Replacing residues in a nanobody against the nitrogen regulatory protein PtsN

The target is the nitrogen regulatory protein PtsN from Alphaproteobacteria.

Target sequence: MNLSSAIAPEDVILDLSISTKAVLIKKLAAHAAARTGLTEEAIHTALLGRERLGSTGIGHGVAMPHAPVPGLRTSFAALMVLKKPIDFEAVDDLPVDVVFLLLSAPEGSNEYLKILAAVARKMRDERVMKVLRGAKSEHAAYSILVEQPV

Starting nanobody, numbered sequentially along the chain: DVQLVESGGGLVNPGGSLRLSCAASGRTFSRLSFGWFRQAPGKEREFVVAITRSGRTKDAVSLEGRFTISRDNAKNTVYLQINSLRPEDTAVYYCASADFYYIDWLQHEEFYDYWGQGTLVTVSS

Modelled complex:
Amino acid sequence: MNLSSAIAPEDVILDLSISTKAVLIKKLAAHAAARTGLTEEAIHTALLGRERLGSTGIGHGVAMPHAPVPGLRTSFAALMVLKKPIDFEAVDDLPVDVVFLLLSAPEGSNEYLKILAAVARKMRDERVMKVLRGAKSEHAAYSILVEQPV
Amino acid sequence: DVQLVESGGGLVNPGGSLRLSCAASGRTFSRLSFGWFRQAPGKEREFVVAITRSGRTKDAVSLEGRFTISRDNAKNTVYLQINSLRPEDTAVYYCASADFYYIDWLQHEEFYDYWGQGTLVTVSS
């Protein structure tokens, strides 16, 4: 999986100050709206709808909010690294500081599952997580995220 | 590096029961989640049931609760209990392992890293 086609460098944001899960979800929706041209309300509603089925905090400080959004034609992704971890109701009860957003077109496709699986495998790698959490530039974070395994 | 070996397949009568086994080696068993998938002739492989490393389970709703997964950490073995067997359950059954414990993803093949060779279950008609 080549993640460079799934996420743009402009959609990597470091050192983000966020107080709560609710504020984070609004921030994700606002960022995605500015980038996709869809309304913040449509994206926010889709993300909340998915979250009601169970937290997308997958463990070890990572959340991967994901949802289909009406009107979206191609997937949209963003990476946000928080300055301080927040409670995201994650499945392991640990706070979250690395957030990968994925929005998908509503038409059924396995592409978004492949993107989620590839990113989730990256997030299992302690070396990748150390680079993401310690990155001083968005370019460094983007590069380690999209780097293909050897 | 996880190796998975399924066993226990064979020919069974409709209405019968069968227990499949999946022996795992090569990594710490207690850290892994497991799933069972099946592939009937001429069909795509489909999800049957999964169990996380903590013991949470999820099954395919279409299978009406006839398939139960369990694990034995002492024996490094995962089991699939199949009850009320029907001719449409005829398939090759595969065991798979994942280093994820997020149950919502374990119904999707994309999240599994290692797969067994499969064991054939034939339900006579």
């Amino acid at each position: 999986m080549n993640l460079s086609s799934a996420i743009a460098p402009e959609d990597v944001i470091l050192d983000l100050s966020i107080s709560t899960k609710a504020v984070l979800i609004k921030k994700l929706a606002a960022h995605a709206a500015a980038r996709t041209g869809l309304t913040e309300e449509a994206i926010h509603t889709a993300l909340l709808g998915r979250e009601r089925l169970g937290s997308t905090g997958i463990g070890h400080g990572v959340a991967m909010p994901h949802a289909p959004v009406p009107g979206l034609r191609t997937s949209f992704a963003a990476l946000m690294v928080l300055k301080k971890p927040i409670d995201f109701e994650a499945v392991d009860d640990l706070p979250v500081d690395v957030v990968f957003l994925l929005l998908s077109a509503p038409e059924g496709s396995n592409e978004y599952l492949k993107i989620l699986a590839a990113v989730a495998r990256k997030m299992r790698d302690e070396r990748v997580m150390k680079v993401l959490r310690g990155a001083k530039s968005e370019h460094a974070a983007y590069s380690i995220l999209v780097e293909q395994p050897v | 590096d996880v190796q998975l070996v399924e066993s226990g397949g064979g020919l069974v009568n409709p209405g019968g029961s069968l227990r499949l086994s999946c022996a795992a080696s090569g990594r710490t068993f207690s850290r892994l989640s497991f799933g069972w998938f099946r592939q009937a002739p001429g069909k795509e492989r489909e999800f049957v049931v999964a169990i996380t490393r903590s013991g949470r389970t999820k099954d395919a709703v279409s299978l009406e609760g006839r398939f139960t997964i369990s694990r034995d950490n002492a024996k490094n073995t995962v089991y699939l209990q199949i009850n009320s067997l029907r001719p449409e359950d005829t398939a090759v059954y595969y065991c798979a392992s994942a280093d994820f414990y997020y149950i919502d993803w374990l119904q999707h093949e994309e999240f599994y890293d290692y797969w067994g060779q499969g064991t054939l279950v034939t339900v006579s008609s």

The structures and the binding outcomes here were all computed by models; none of it was measured, so please don't read any of it as experimental evidence.

The first variant carried two replacements in CDR3, Phe100 to Asp and Tyr101 to Leu. Together they appeared to impair binding to the target, by prediction, so the starting design stayed the running best. Phe100 had rested against the target's Ala120, Arg121 and Arg124, and Asp100 held no lasting contact there. Tyr101 had sat against the target's His60 and Val91 with a hydrogen bond to Asp92, while Leu101 only grazed Arg124. A likely reason is the loss of two aromatic rings from the interface, though the pair can't be split into separate effects.

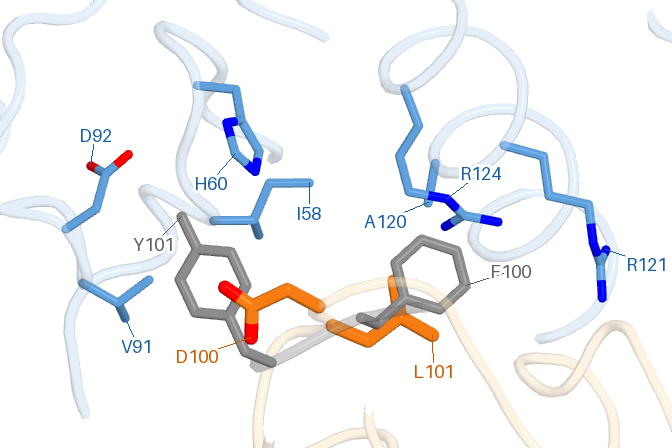
Close-up of Phe100 to Asp and Tyr101 to Leu, with the old side chains in gray, the new ones in orange and the target's residues, including His60, Val91, Asp92, Ala120, Arg121 and Arg124, in blue. In every panel, a dashed line is a polar contact in that particular model; the text goes by what most predictions agree on, which may be fewer bonds.

Next came Asp99 to Glu with Phe100 to Leu, neighbors in CDR3. In terms of binding the target, this pair presumably made the binder superior to the running best, and it was carried forward. Glu99 stayed against the target's Arg124, as Asp99 had, and kept the negative charge that suits an arginine. Leu100 gave up nearly all of the phenylalanine's contact, keeping only a light touch on Arg124. Elsewhere, the binder's Trp105 gained a hydrogen bond to the target's His66 and contact with Leu116, but left Ala120. These mixed changes don't clearly explain the predicted gain.

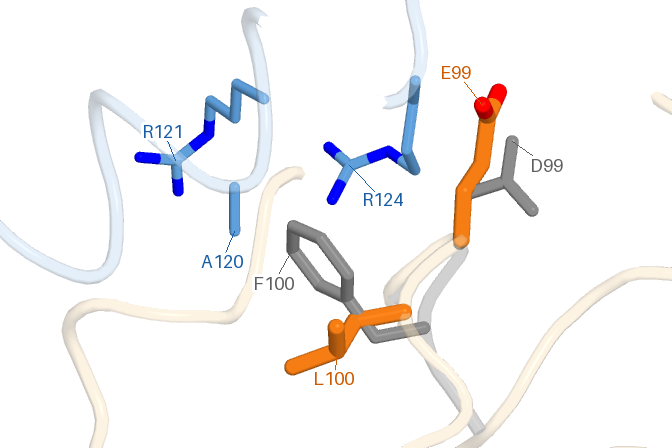
Close-up of Asp99 to Glu and Phe100 to Leu beside the target's Ala120, Arg121 and Arg124.

Then a variant with Arg53 to Ser in CDR2 and Tyr101 to Phe in CDR3. Relative to the running best, binding was predicted to improve, and both replacements were kept. Arg53 had made only slight contact with the target's His60, and Ser53 made none that lasted. Tyr101 had hydrogen bonds to the target's His60 and Asp92. Phe101 lost those but still lay against His60, Val91 and Asp92, and added Gly59. The ring's packing may count for more here than the hydroxyl, although the change at 53 could have contributed too.

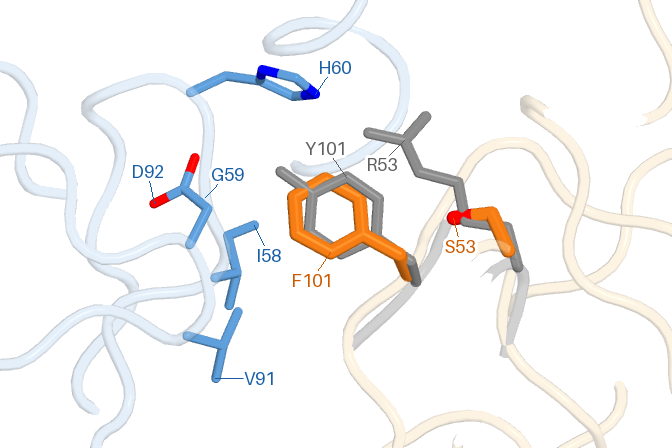
Close-up of Arg53 to Ser and Tyr101 to Phe beside the target's Ile58, Gly59, His60, Val91 and Asp92.

Another variant combined Phe111 to Tyr and Asp113 to Asn, both late in CDR3. Next to the running best, it was predicted to bind the target worse, and it was not carried forward. Phe111 had sat among the target's Leu113, Leu116 and Ala117; in a changed pose, Tyr111 instead met Arg50 and His66, with hydrogen bonds to both. Asp113 had formed salt bridges with the target's Arg121 and Arg124. Asn113 moved to Leu113 and made a backbone hydrogen bond to Asn110. Asparagine has no charge to offer two arginines, which may be part of the loss.

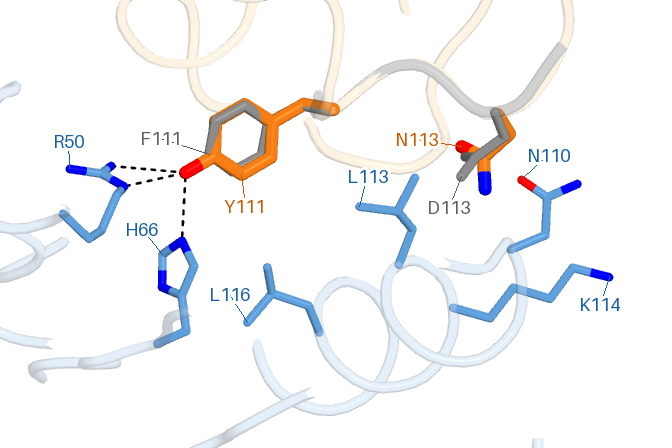
Close-up of Phe111 to Tyr and Asp113 to Asn, with the old binder laid onto the new pose, beside the target's Arg50, His66, Asn110, Leu113, Lys114 and Leu116.

Phe111 to Tyr was also tried with Asp104 to Ser, again in CDR3. This variant's engagement with the target likely faded, and by a large margin, so the running best was unchanged. Asp104 had held a salt bridge with the target's Arg50, and Phe111 had its place against Leu113, Leu116 and Ala117. The model gave no trustworthy placement for the variant, so its new contacts can't be described. Serine is uncharged and can't replace that salt bridge, a plausible contributor, but the tyrosine may share the blame.

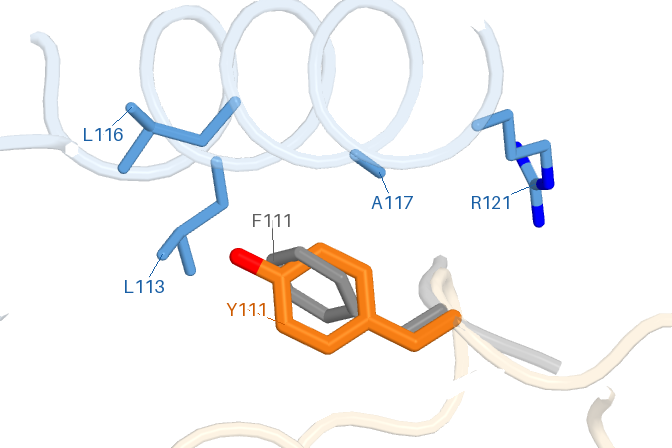
Close-up of Phe111 to Tyr beside the target's Leu113, Leu116, Ala117 and Arg121.

The following variant put Arg back at position 53 in CDR2, as Ser53 to Arg, and changed Trp105 to Leu in CDR3. The combination was likely a setback, and a large one in the predictions; it was dropped. Ser53 had no lasting contact to lose. Trp105 had lain against the target's Ile58, Met64, His66 and Leu116, with a hydrogen bond to His66. The variant's pose was too uncertain to read. Leucine is smaller and has no aromatic ring, so it probably fills that site poorly, though Arg53 came along with it.

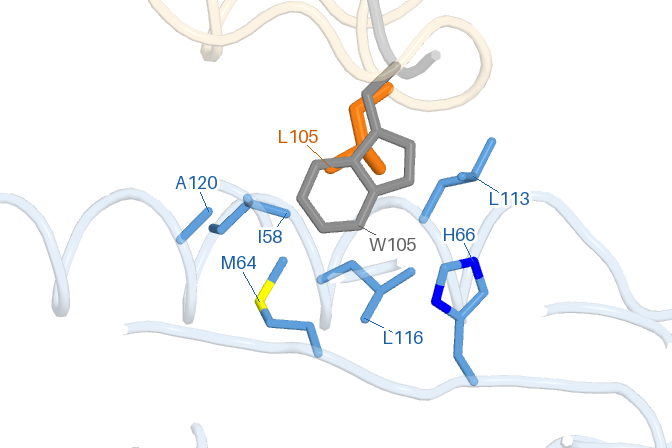
Close-up of Trp105 to Leu beside the target's Ile58, Met64, His66, Leu113, Leu116 and Ala120.

Leu100 to Ser and Phe111 to Lys, both in CDR3, made up another pair. They appeared to impair binding to the target severely, according to the predictions, and the running best stood. Leu100 had only brushed the target's Arg124, whereas Phe111 was in contact with Leu113, Leu116 and Ala117. No reliable pose came out for the variant. A charged lysine is a poor match for those three nonpolar residues, which may account for much of the drop.

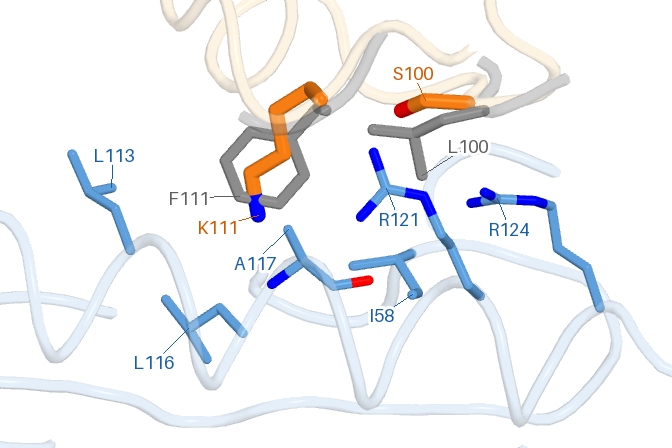
Close-up of Leu100 to Ser and Phe111 to Lys, with the variant laid onto the earlier design's pose, beside the target's Ile58, Leu113, Leu116, Ala117, Arg121 and Arg124.

In CDR3 again, a variant had Tyr102 to Arg and Asp104 to Leu. In terms of binding the target, the two replacements presumably made the binder far inferior to the running best, so neither was adopted. Tyr102 had made side-chain hydrogen bonds to the target's Arg50 and to the backbone of Ser55, while sitting against Ser55, Ile58 and Val91. Asp104 had its salt bridge with the same Arg50. The new pose couldn't be trusted. The pair removes a negative charge and adds a positive one near a target arginine, which could well be unfavorable.

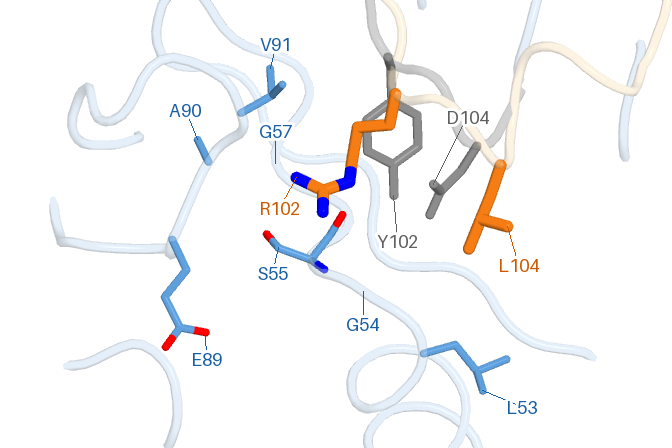
Close-up of Tyr102 to Arg and Asp104 to Leu beside the target's Leu53, Gly54, Ser55, Gly57, Glu89, Ala90 and Val91.

Now Phe101 to Tyr with Tyr102 to Ala, adjacent in CDR3. Relative to the running best, binding was predicted to deteriorate sharply, and the variant was set aside. Tyr101 kept contact with the target's Val91 and Asp92 but lost Gly59 and His60. Ala102 kept only Val91, so the hydrogen bonds to Arg50 and the Ser55 backbone were gone. The binder's Asp104 also lost its salt bridge with Arg50. Alanine is too small to replace what Tyr102 did, a likely reason, though position 101 changed as well.

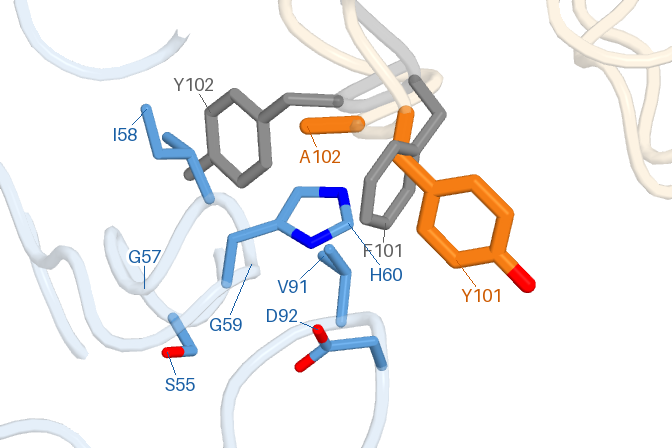
Close-up of Phe101 to Tyr and Tyr102 to Ala beside the target's Ser55, Gly57, Ile58, Gly59, His60, Val91 and Asp92.

Glu99 to Ile and Phe101 to Leu were tried together in CDR3. Next to the running best, this variant was predicted to bind the target far worse, and it went no further. Ile99 stayed against the target's Arg124 and gained a backbone hydrogen bond to it. Leu101, however, had no lasting contact where Phe101 had touched Gly59, His60, Val91 and Asp92. Leucine's lack of an aromatic ring may explain why it didn't hold that place; losing the charge at 99 may also have mattered.

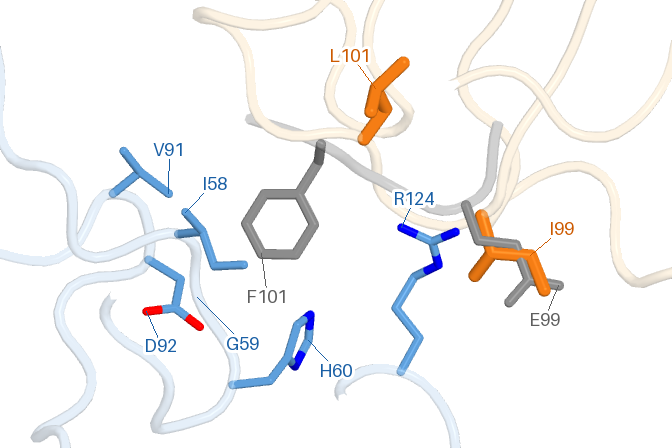
Close-up of Glu99 to Ile and Phe101 to Leu beside the target's Ile58, Gly59, His60, Val91, Asp92 and Arg124.

Two acidic CDR3 residues were replaced in the next variant, Glu99 to Tyr and Asp113 to Tyr. Its engagement with the target likely faded, with a large predicted loss, and the running best remained in place. Glu99 had sat against the target's Arg124, and Asp113 had salt bridges with Arg121 and Arg124. The variant's pose was not dependable enough to show what the tyrosines did. Removing two negative charges that faced arginines is the simplest explanation, without saying which one mattered more.

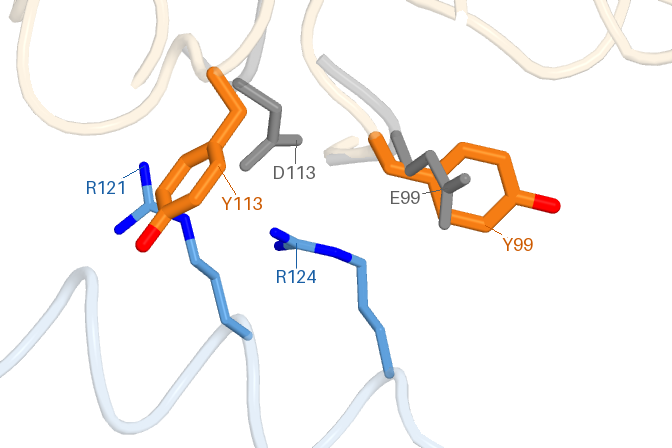
Close-up of Glu99 to Tyr and Asp113 to Tyr, with the variant laid onto the earlier design's pose, beside the target's Arg121 and Arg124.

Leu100 to Ile and Phe101 to Trp came next, side by side in CDR3. The pair was likely a setback, again large by prediction, and was not retained. Ile100 made only faint contact with the target's Ala120 and Arg124, much as Leu100 had with Arg124. Trp101 kept His60 and reached Arg124, but lost Gly59, Val91 and Asp92. Tryptophan is bulkier than phenylalanine and may simply not fit the same spot.

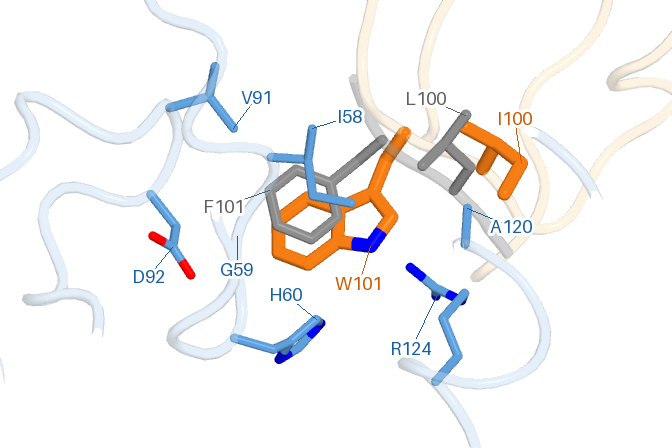
Close-up of Leu100 to Ile and Phe101 to Trp beside the target's Ile58, Gly59, His60, Val91, Asp92, Ala120 and Arg124.

A further variant had Ser54 to Gly in CDR2 and Trp105 to Phe in CDR3. Together they appeared to improve binding to the target in the model's estimate, and the variant became the running best. Neither Ser54 nor Gly54 had a lasting target contact. Phe105 kept all the tryptophan's packing, against the target's Ile58, Met64, His66 and Leu116, but lost the hydrogen bond to His66. The smaller aromatic ring seems to be enough for this site, though a contribution from Gly54 can't be excluded.

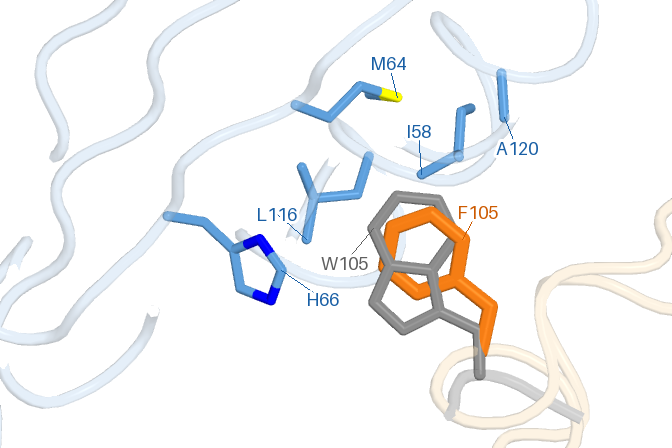
Close-up of Trp105 to Phe beside the target's Ile58, Met64, His66, Leu116 and Ala120.

On that background, Phe101 to Leu was combined with Phe111 to Met, both in CDR3. In terms of binding the target, this presumably made the binder much inferior to the running best, so it was rejected. Leu101 barely reached the target's Ile58 and lost Gly59, His60, Val91 and Asp92. Met111 kept Ala117 but not Leu116. Both replacements swap an aromatic ring for a flexible chain, which probably weakened the packing at one or both positions.

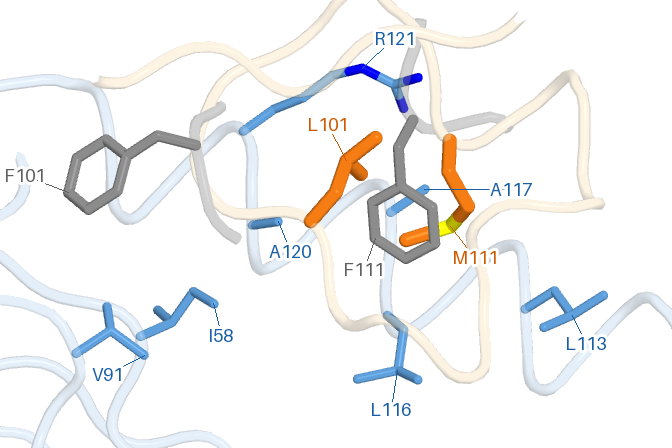
Close-up of Phe101 to Leu and Phe111 to Met beside the target's Ile58, Val91, Leu113, Leu116, Ala117, Ala120 and Arg121.

Leu100 to Phe and Asp113 to Phe formed another CDR3 pair. Relative to the running best, binding was predicted to deteriorate strongly, and the pair was discarded. Phe100 did sit against the target's Ala120, Arg121 and Arg124, the contacts the starting design had. Phe113 touched Arg121 but could not form the salt bridges Asp113 had made with Arg121 and Arg124. That lost charge is a reasonable suspect, and the extra contact from Phe100 didn't make up for the overall loss.

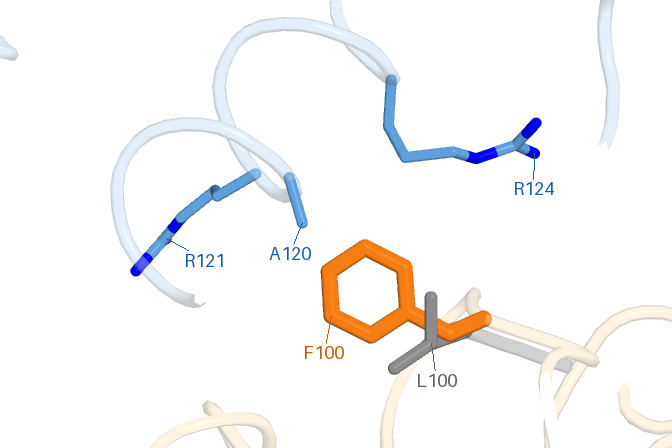
Close-up of Leu100 to Phe beside the target's Ala120, Arg121 and Arg124.

One more CDR3 variant paired Tyr102 to Phe with Phe111 to Leu. Next to the running best, it was predicted to bind the target far worse, and it was not carried forward. The pose shifted. Phe102 moved to the target's Thr56, Ile58, Met64 and His66, without the hydrogen bonds to Arg50 and the Ser55 backbone. Leu111 kept Ala117 but lost Leu116, and the binder's Phe101 lost Gly59, His60 and Val91. Phenylalanine lacks the hydroxyl needed for Tyr102's hydrogen bonds, a likely factor alongside the change at 111.

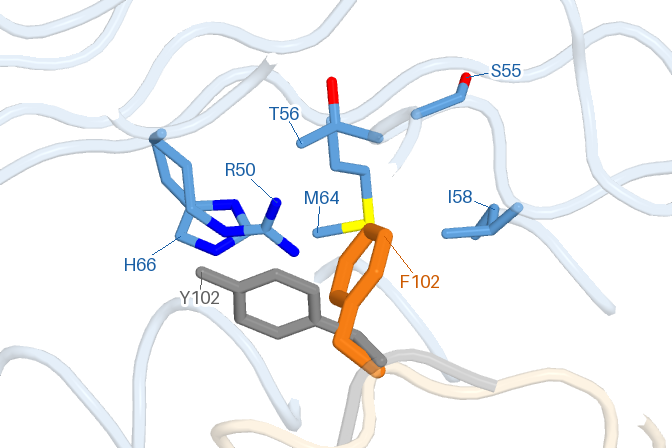
Close-up of Tyr102 to Phe, with the old binder laid onto the new pose, beside the target's Arg50, Ser55, Thr56, Ile58, Met64 and His66.

The overall best was therefore the variant that added Ser54 to Gly and Trp105 to Phe to the earlier gains. It also carries Arg53 to Ser, Asp99 to Glu, Phe100 to Leu and Tyr101 to Phe, and it is predicted to bind far better than the starting design.

Final nanobody sequence: DVQLVESGGGLVNPGGSLRLSCAASGRTFSRLSFGWFRQAPGKEREFVVAITSGGRTKDAVSLEGRFTISRDNAKNTVYLQINSLRPEDTAVYYCASAELFYIDFLQHEEFYDYWGQGTLVTVSS

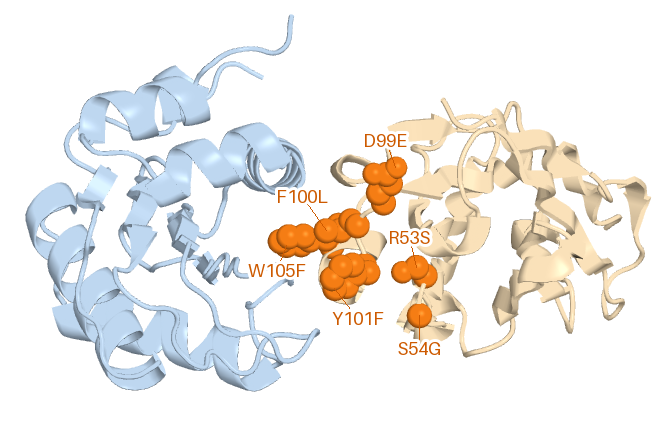
The whole final complex, with the target in pale blue, the binder in pale orange and the side chains that differ from the start as orange spheres.

So what does this target want from a binder? The predictions favor a CDR3 that brings aromatic rings and negative charges to separate places. At 101, Phe is favored against the target's Gly59, His60, Val91 and Asp92; every variant with Leu or Trp there lost ground. At 105, Phe did well against Ile58, Met64, His66 and Leu116, and Leu did not. At 111, Phe is favored against Leu116 and Ala117, since variants with Tyr, Lys, Met or Leu all fell back.

Tyr102 is worth keeping for both its ring and its hydroxyl, which serve Arg50 and Ser55; Arg, Ala and Phe all came with large predicted losses. Asp104 suits Arg50, and Asp113 suits Arg121 and Arg124, so uncharged replacements at either are best avoided. An acidic residue at 99 also looks sensible near Arg124. Position 100 is harder to read: Leu was part of a gain, but more contact from Phe did not bring one. In CDR2, Ser53 and Gly54 came with gains without touching the target steadily. Every variant changed two positions at once, so these are leanings for each site, not isolated effects.